# Editing a minibinder against an archaeal PemK/MazF toxin

The target was an archaeal toxin of the PemK/MazF family, part of a type II toxin-antitoxin system. Its binding site was a largely hydrophobic surface of strands, bordered by loops and helices. The binder was a helical miniprotein of 63 residues.

Target sequence: MERSIDYEKGDVVIFQFPFSEGEKSKKRPSLVVAKLKGNSVILCQITGQPRPDLNILELKRKEFQSGGISRDSYIRPSVLFTINKSRINYKAGKLKQEKIKEVEKELVKIFTK

Starting binder: MTDEEMKDMIEWLKKLGASPKLVLKILAITLKIADGYSKKKAEKRIEEFAEKNPKVMEELFRQ

Predicted structure:
């Protein structure tokens, strides 16, 4: 059983975003919000561009407990998706606990609306 | 995205109380963001999943 690299809620990970035909893939940060059975994780999109989402959250570099990202960004709790963790290239960092709770509060609003 | 991964995601979302509509929306988002599908291709893939997994769809819509 391989457990040397296991992703946890609050980790910010980099995976290679699939490309349109003929374009290079892009690496993007995403926030781990849950683990599923098997080897999949639920991710929340992180973007460098402000978006009109009602639940969008700022993500400042100071909100990382460890590691980080190259510039301040936005978390989009309304944009959830799943990948197999084998597609994760690396962990960029982990958010501070208070920021993780802030994201979870927004997720609860989305699921209870 | 494999059928097994879709089943796992559906199960997780149901446990969190997501409505069937929200579950399907999130599946479509996953296909578009993680697999690079267009909106139309994502919808078709979900239809194909539903045809092959009718019990999962029945459980999803059971209230």
């Amino acid at each position: 059983m391989e457990r040397s690299i296991d992703y946890e809620k609050g980790d910010v990970v980099i995976f290679q975003f699939p490309f349109s035909e003929g374009e290079k893939s892009k690496k993007r940060p995403s926030l781990v919000v849950a683990k599923l059975k098997g080897n999949s994780v639920i991710l929340c999109q992180i973007t460098g561009q402000p978006r009109p989402d009602l639940n969008i959250l700022e993500l400042k570099r100071k909100e990382f407990q460890s590691g980080g990202i190259s510039r301040d960004s936005y978390i989009r709790p309304s944009v959830l998706f799943t990948i197999n963790k084998s597609r994760i290239n690396y962990k960029a960092g982990k958010l501070k606990q208070e920021k993780i709770k802030e994201v979870e509060k927004e997720l609860v609003k989305i699921f209870t609306k | 995205m494999t059928d097994e991964e879709m089943k796992d995601m559906i199960e997780w979302l149901k446990k969190l109380g997501a409505s069937p509509k929200l579950v399907l929306k999130i599946l479509a988002i996953t296909l578009k963001i993680a697999d690079g599908y267009s909106k139309k291709k994502a919808e078709k893939r979900i239809e194909e999943f539903a045809e092959k997994n009718p019990k999962v769809m029945e459980e999803l819509f059971r209230q």

All structures and outcomes here were predicted rather than measured, and real binding may differ.

At the start, the binder's first helix lay against target L36, I42 and F111, and its second against target L80, F81, T82 and F111. Salt bridges joined binder E11 to target K37 and binder D35 to target R87. Each mutant was made from the best design so far and compared with it.

## 1. W12→M

W12→M appeared inconsequential for predicted binding. The tryptophan, in the first helix, had covered target A34, L36 and I42, whereas methionine reached only L36. Binder M9 lost target F81 and binder L13 lost target F111, while binder L22 gained target I110. The contacts did not explain why this thinner packing was tolerated, and the edit was not kept.

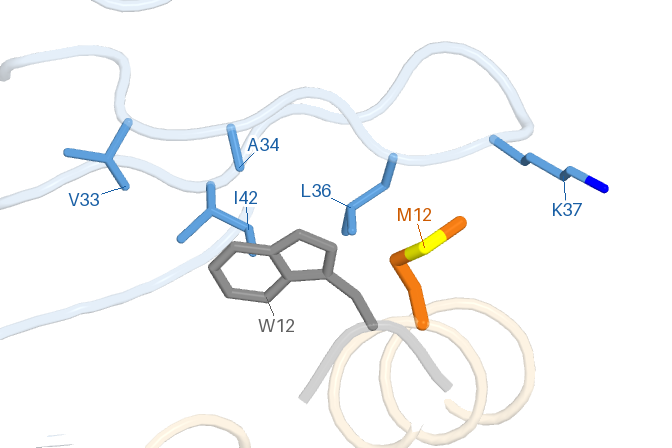
W12→M, with the old side chain gray, the new one orange and target residues including A34, L36 and I42 blue. Here and below, any dashes link polar atoms that lie close in one sampled model; the description keeps to bonds found in a majority of the models.

## 2. A18→W + T30→A

Next came A18→W + T30→A, which badly hurt predicted binding. Binder A18, in the loop between the first two helices, had rested against target F111. Binder T30, in the second helix, had touched target F81 and T82 and hydrogen-bonded to the T82 backbone. The mutant could not be placed reliably. Crowding in the loop or loss of the threonine hydroxyl could have been responsible.

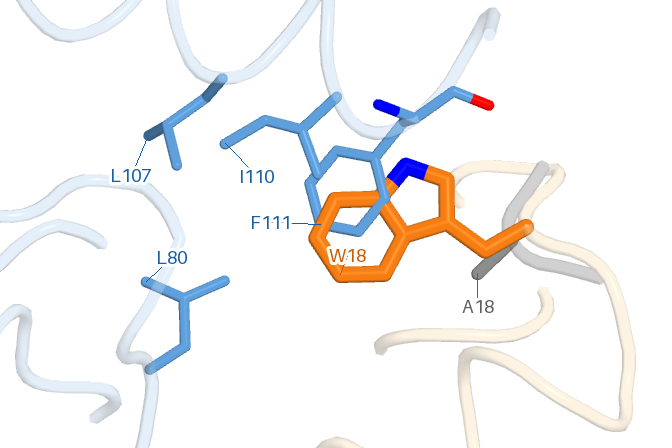
A18→W, overlaid on the earlier design's pose, with target L80, L107, I110 and F111.

## 3. K21→R

For K21→R, the prediction was no real change from the best design so far. Neither lysine nor arginine at this second-helix position made a persistent target contact, and the edit preserved the positive charge. Lysine stayed.

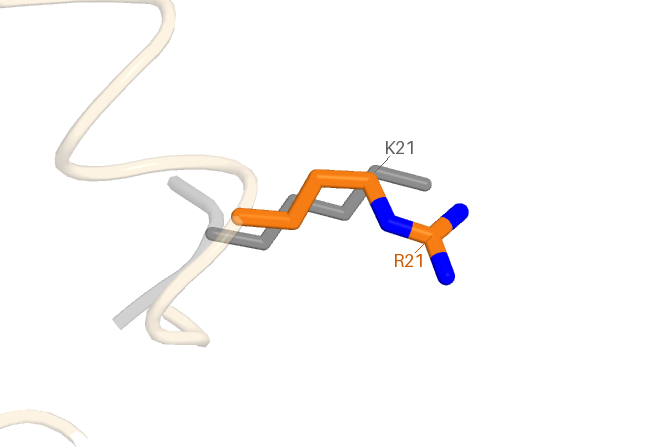
K21→R, with no target residue close enough to draw.

## 4. L22→V

Modelled with the target, the L22→V mutant seemed no different as a binder. Leucine and valine both leaned on target F111 from the second helix, so a shorter hydrophobic side chain apparently served about as well. The edit was not carried forward.

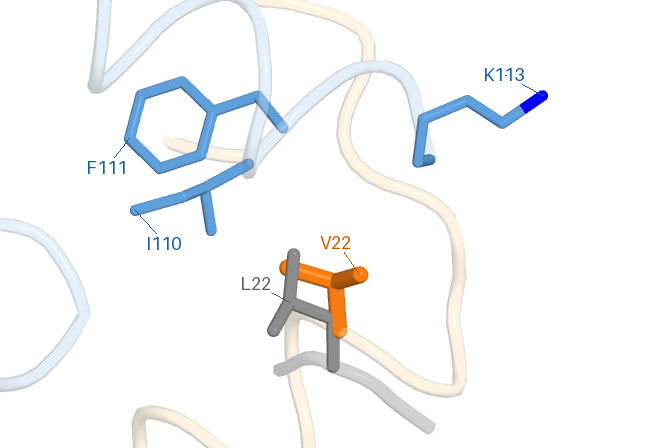
L22→V beside target I110, F111 and K113.

## 5. A34→F

With A34→F, predicted affinity was lower. Binder A34, late in the second helix, had hydrogen-bonded through its backbone to target R87. Phenylalanine has the same backbone, yet the binder's placement became uncertain, suggesting that the ring did not fit so close to the target.

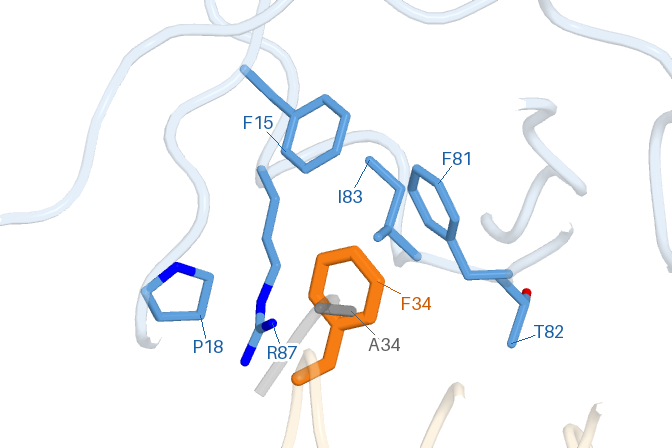
A34→F among target F15, P18, F81, I83 and R87.

## 6. M9→T + T30→F

M9→T + T30→F appeared detrimental to modelled binding. Binder M9 and T30 had converged on target F81 and T82 from the first and second helices, and the mutant had no dependable binding geometry. Threonine lacks methionine's reach, while phenylalanine adds bulk and cannot supply the hydrogen bond to target T82. Either could have mattered.

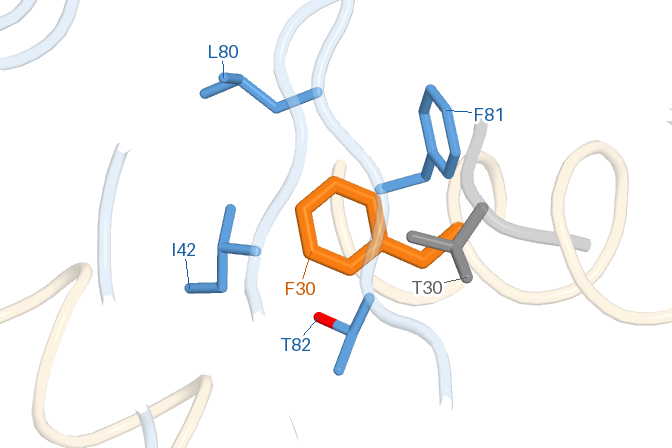
T30→F with target I42, L80, F81 and T82.

## 7. W12→I + T30→L

The pair W12→I + T30→L severely hurt predicted binding, leaving the binder's position unresolved. Isoleucine replaced the broad ring over target A34, L36 and I42, and leucine removed the hydroxyl beside the target T82 backbone. The earlier tolerance of methionine at binder position 12 cast some suspicion on T30→L, but branched isoleucine need not behave like methionine.

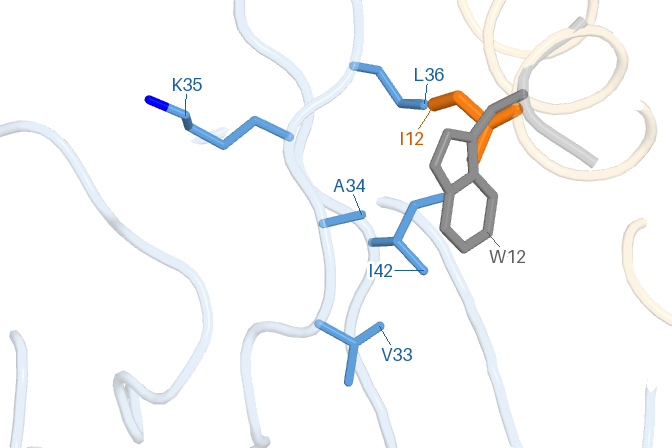
W12→I, overlaid on the earlier design's pose, near target A34, L36 and I42.

## 8. G36→D

G36→D was a computed step back from the best design so far. The glycine, in the loop after the second helix, had only grazed target P18, and with aspartate no trustworthy contacts emerged. Glycine permits backbone angles that other residues disfavor, so the loop may have needed its flexibility or small size.

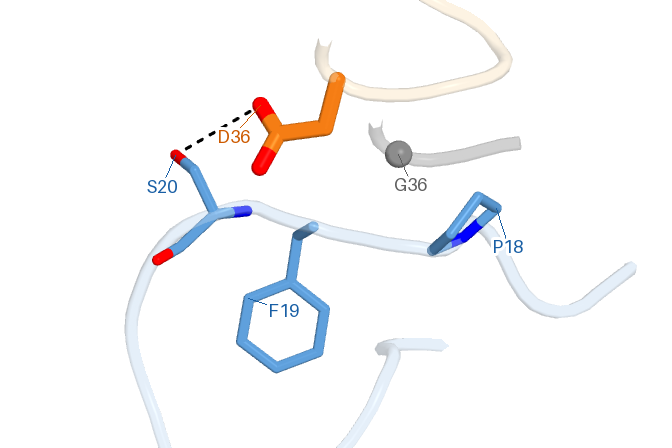
G36→D beside target P18, F19 and S20.

## 9. A18→L

In the modelled complex, A18→L seemed to make a weaker binder. Alanine had sat against target F111, but with leucine the binder found no well-defined placement. This single edit suggested that the loop had little spare room, even for a hydrophobic side chain facing an aromatic ring.

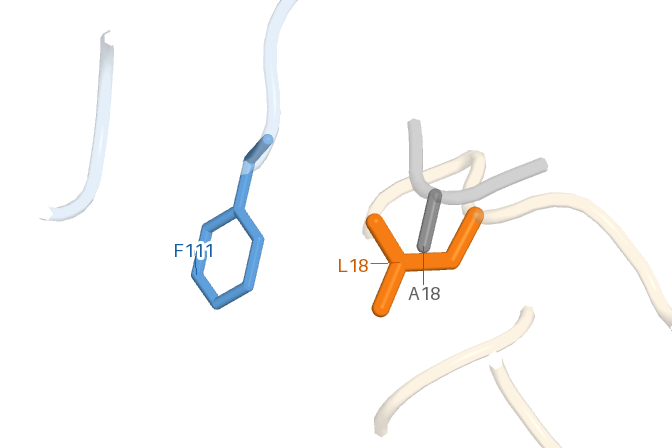
A18→L next to target F111.

## 10. L22→V + T30→I

Expected affinity fell with L22→V + T30→I. The old contacts, binder L22 with target F111 and binder T30 with target F81 and T82, gave way to an uncertain arrangement. Since L22→V alone had been neutral, T30→I was the likelier cause. Isoleucine keeps threonine's branching but is larger and cannot make its side-chain hydrogen bond.

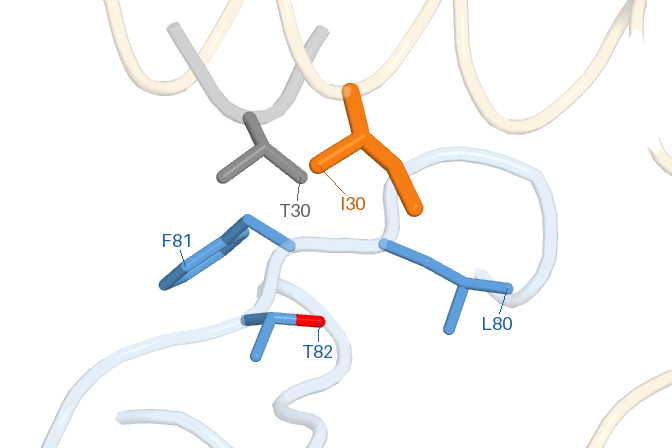
T30→I with target L80, F81 and T82.

## 11. I26→R

I26→R appeared beneficial to predicted binding. Isoleucine, in the second helix, had contacted target L80 and F111. Arginine kept the F111 contact and hydrogen-bonded to the backbone of target S78, while binder W12 picked up target L80. Its long aliphatic stem probably preserved some packing as its tip reached a polar partner. This became the best design so far.

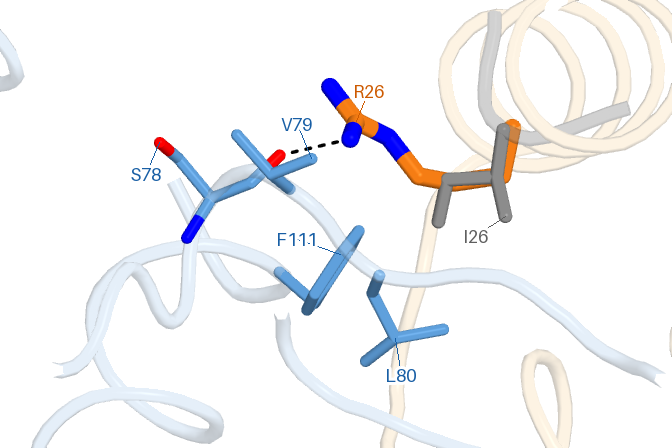
I26→R with target S78, V79, L80 and F111.

## 12. A34→E

Then came A34→E, which greatly hurt computed binding. Alanine's backbone had hydrogen-bonded to target R87, and although glutamate could in principle pair with that arginine, no convincing complex formed. Together with the phenylalanine result, this pointed to limited space at binder position 34, perhaps compounded here by burial of a charge.

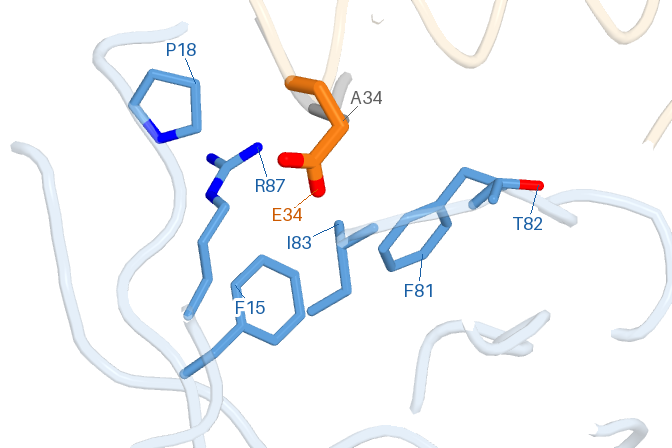
A34→E, overlaid on the earlier design's pose, among target F15, F81, I83 and R87.

## 13. R26→T

R26→T was a predicted improvement on the best design so far. Threonine gave up arginine's hydrogen bond to target S78 and its contact with target F111, settling against target L80 instead. Binder M9 also gained contact with target T82. The helices may have seated better, though the contacts did not clearly explain the gain. Threonine was carried forward.

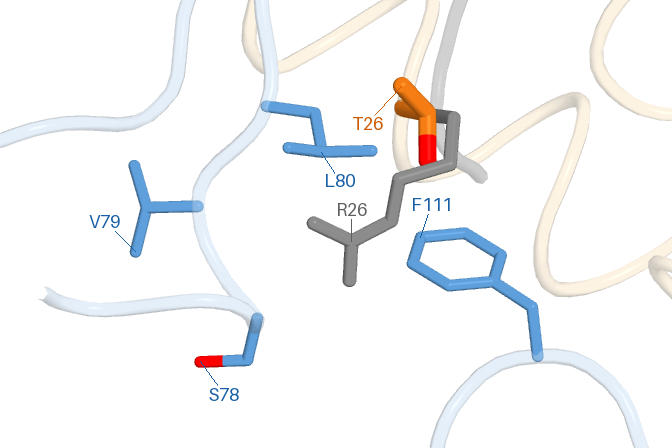
R26→T with target S78, V79, L80 and F111.

## 14. T30→N

As modelled, the T30→N mutant seemed a weaker binder. Asparagine retained the hydrogen bond to the target T82 backbone and the contact with target F81, but both it and binder M9 ceased to pack against T82. A new hydrogen bond from binder E5 to target S40 did not compensate. Threonine's compact shape therefore seemed to matter alongside its hydroxyl.

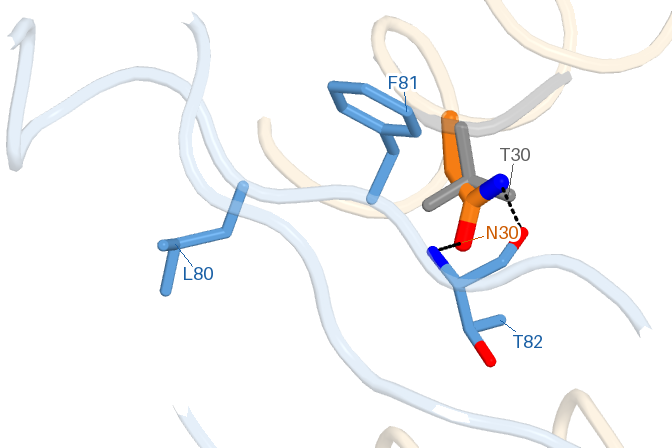
T30→N beside target L80, F81 and T82.

## 15. L22→Q + T26→R

Predicted affinity rose with L22→Q + T26→R, and both edits were kept. Glutamine preserved leucine's contact with target F111 and added a hydrogen bond to the target I110 backbone. Arginine retained threonine's contact with target L80 and recovered F111 and the S78 backbone bond. Binder A18 lost a backbone-to-backbone hydrogen bond with target F111.

This design differed from mutant 11 only by Q22 and had overtaken it, so glutamine helped when R26 was present, plausibly through its added hydrogen bond. Whether arginine was preferable to threonine alongside Q22 went untested.

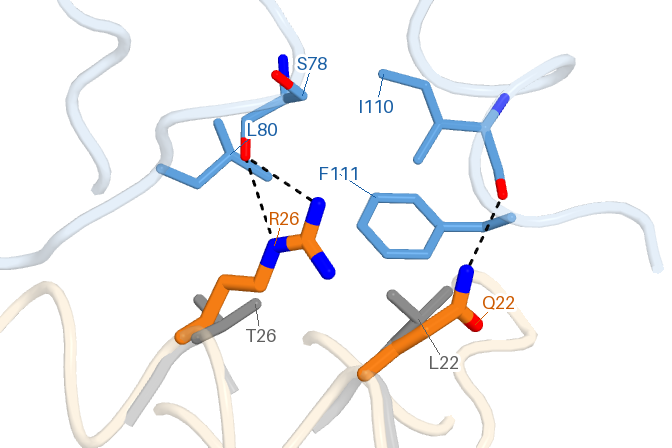
L22→Q + T26→R with target S78, L80, I110 and F111.

## 16. E5→Y

E5→Y appeared detrimental to computed binding. The glutamate, early in the first helix, had only brushed target S40 and N84. Tyrosine lay against both and hydrogen-bonded to N84. The interface looked richer, so the contacts did not account for the decline.

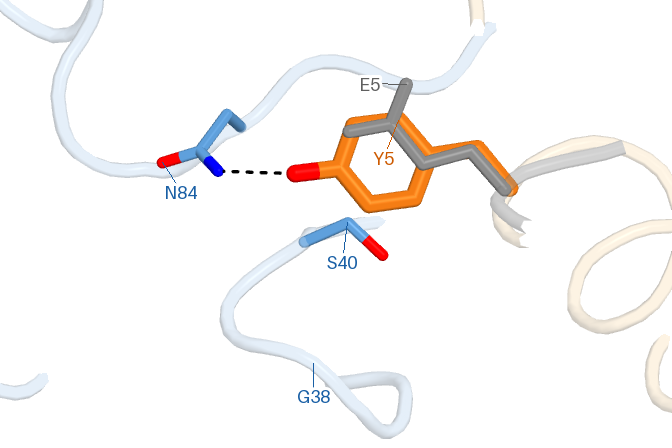
E5→Y near target G38, S40 and N84.

## 17. G17→A + A18→V

Together, G17→A + A18→V sharply hurt predicted binding. In this binder loop, position 17 lost its glancing contact with target F111, while valine at 18 still touched the ring as alanine had. Binder Q22 lost both its packing against F111 and its hydrogen bond to target I110. Added bulk may have reshaped the loop and displaced the adjoining helix, but neither edit was tested alone.

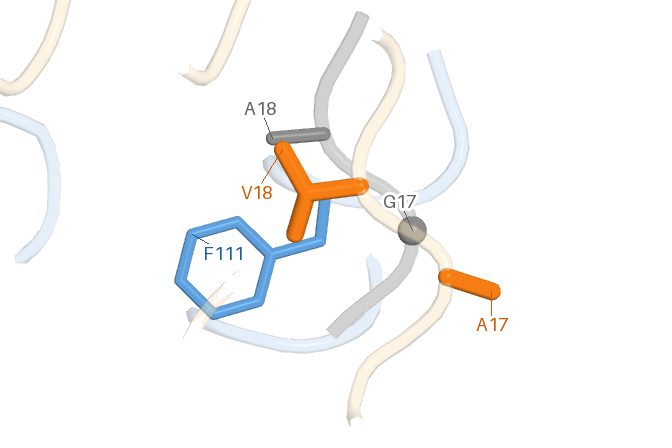
G17→A + A18→V beside target F111.

## 18. E5→A

E5→A brought no appreciable predicted change from the best design so far. Glutamate had skimmed target S40 and N84, and alanine skimmed only S40. The glutamate thus seemed to contribute little at this edge of the site, and the edit was not adopted.

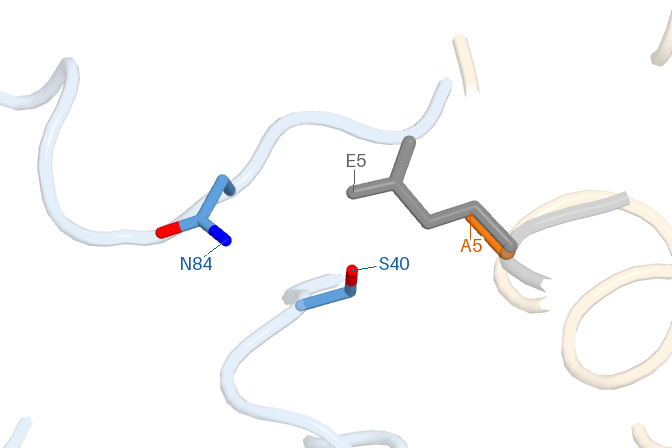
E5→A near target S40 and N84.

## 19. G36→Y

Modelled against the target, G36→Y seemed to give a weaker binder. Where glycine had scarcely reached target P18, tyrosine spread across target F17, P18, F19 and S20 and hydrogen-bonded to the P18 backbone. Those gains did not explain the result. As with aspartate, the cost may have lain in taking glycine out of the binder's loop.

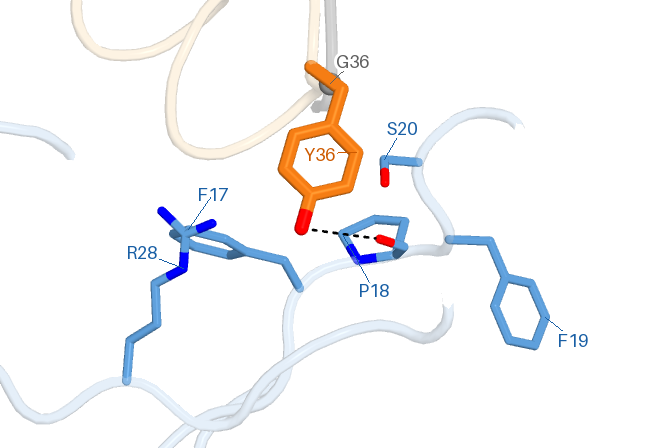
G36→Y with target F17, P18, F19, S20 and R28.

## The final design and what the target favored

The best design overall was mutant 15, which differed from the start by L22→Q + I26→R. It was predicted to be a far better binder than the starting design, and its interface was modelled with confidence.

Final binder: MTDEEMKDMIEWLKKLGASPKQVLKRLAITLKIADGYSKKKAEKRIEEFAEKNPKVMEELFRQ

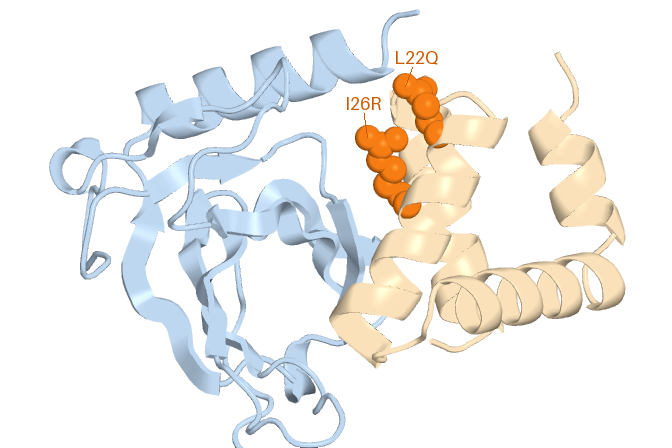
The final complex, with the target pale blue, the binder pale orange and the changed side chains, Q22 and R26, as orange spheres.

The predictions favored a hydrophobic core supported by hydrogen bonds to the target's backbone. Binder M9 and W12 covered the strand surface around target L36, I42 and L80 to T82, although methionine was tolerated at position 12. Binder L13, L16 and A18 gathered around target F111, and binder I33 met target F17 and F81. The salt bridges from binder E11 and D35 to target K37 and R87 persisted but were never tested.

Along the binder's second helix, the favored side chains combined packing with a bond to the target backbone: Q22 to target I110, R26 to target S78 and T30 to target T82. Position 26 also did well with threonine, whereas every mutant that replaced T30 fared worse.

The predictions also favored keeping binder A18, A34 and G36 small and leaving the G17–A18 loop intact. They argued against bulk at those positions, and against tyrosine at binder position 5 or 36, where extra contacts came with weaker predicted binding.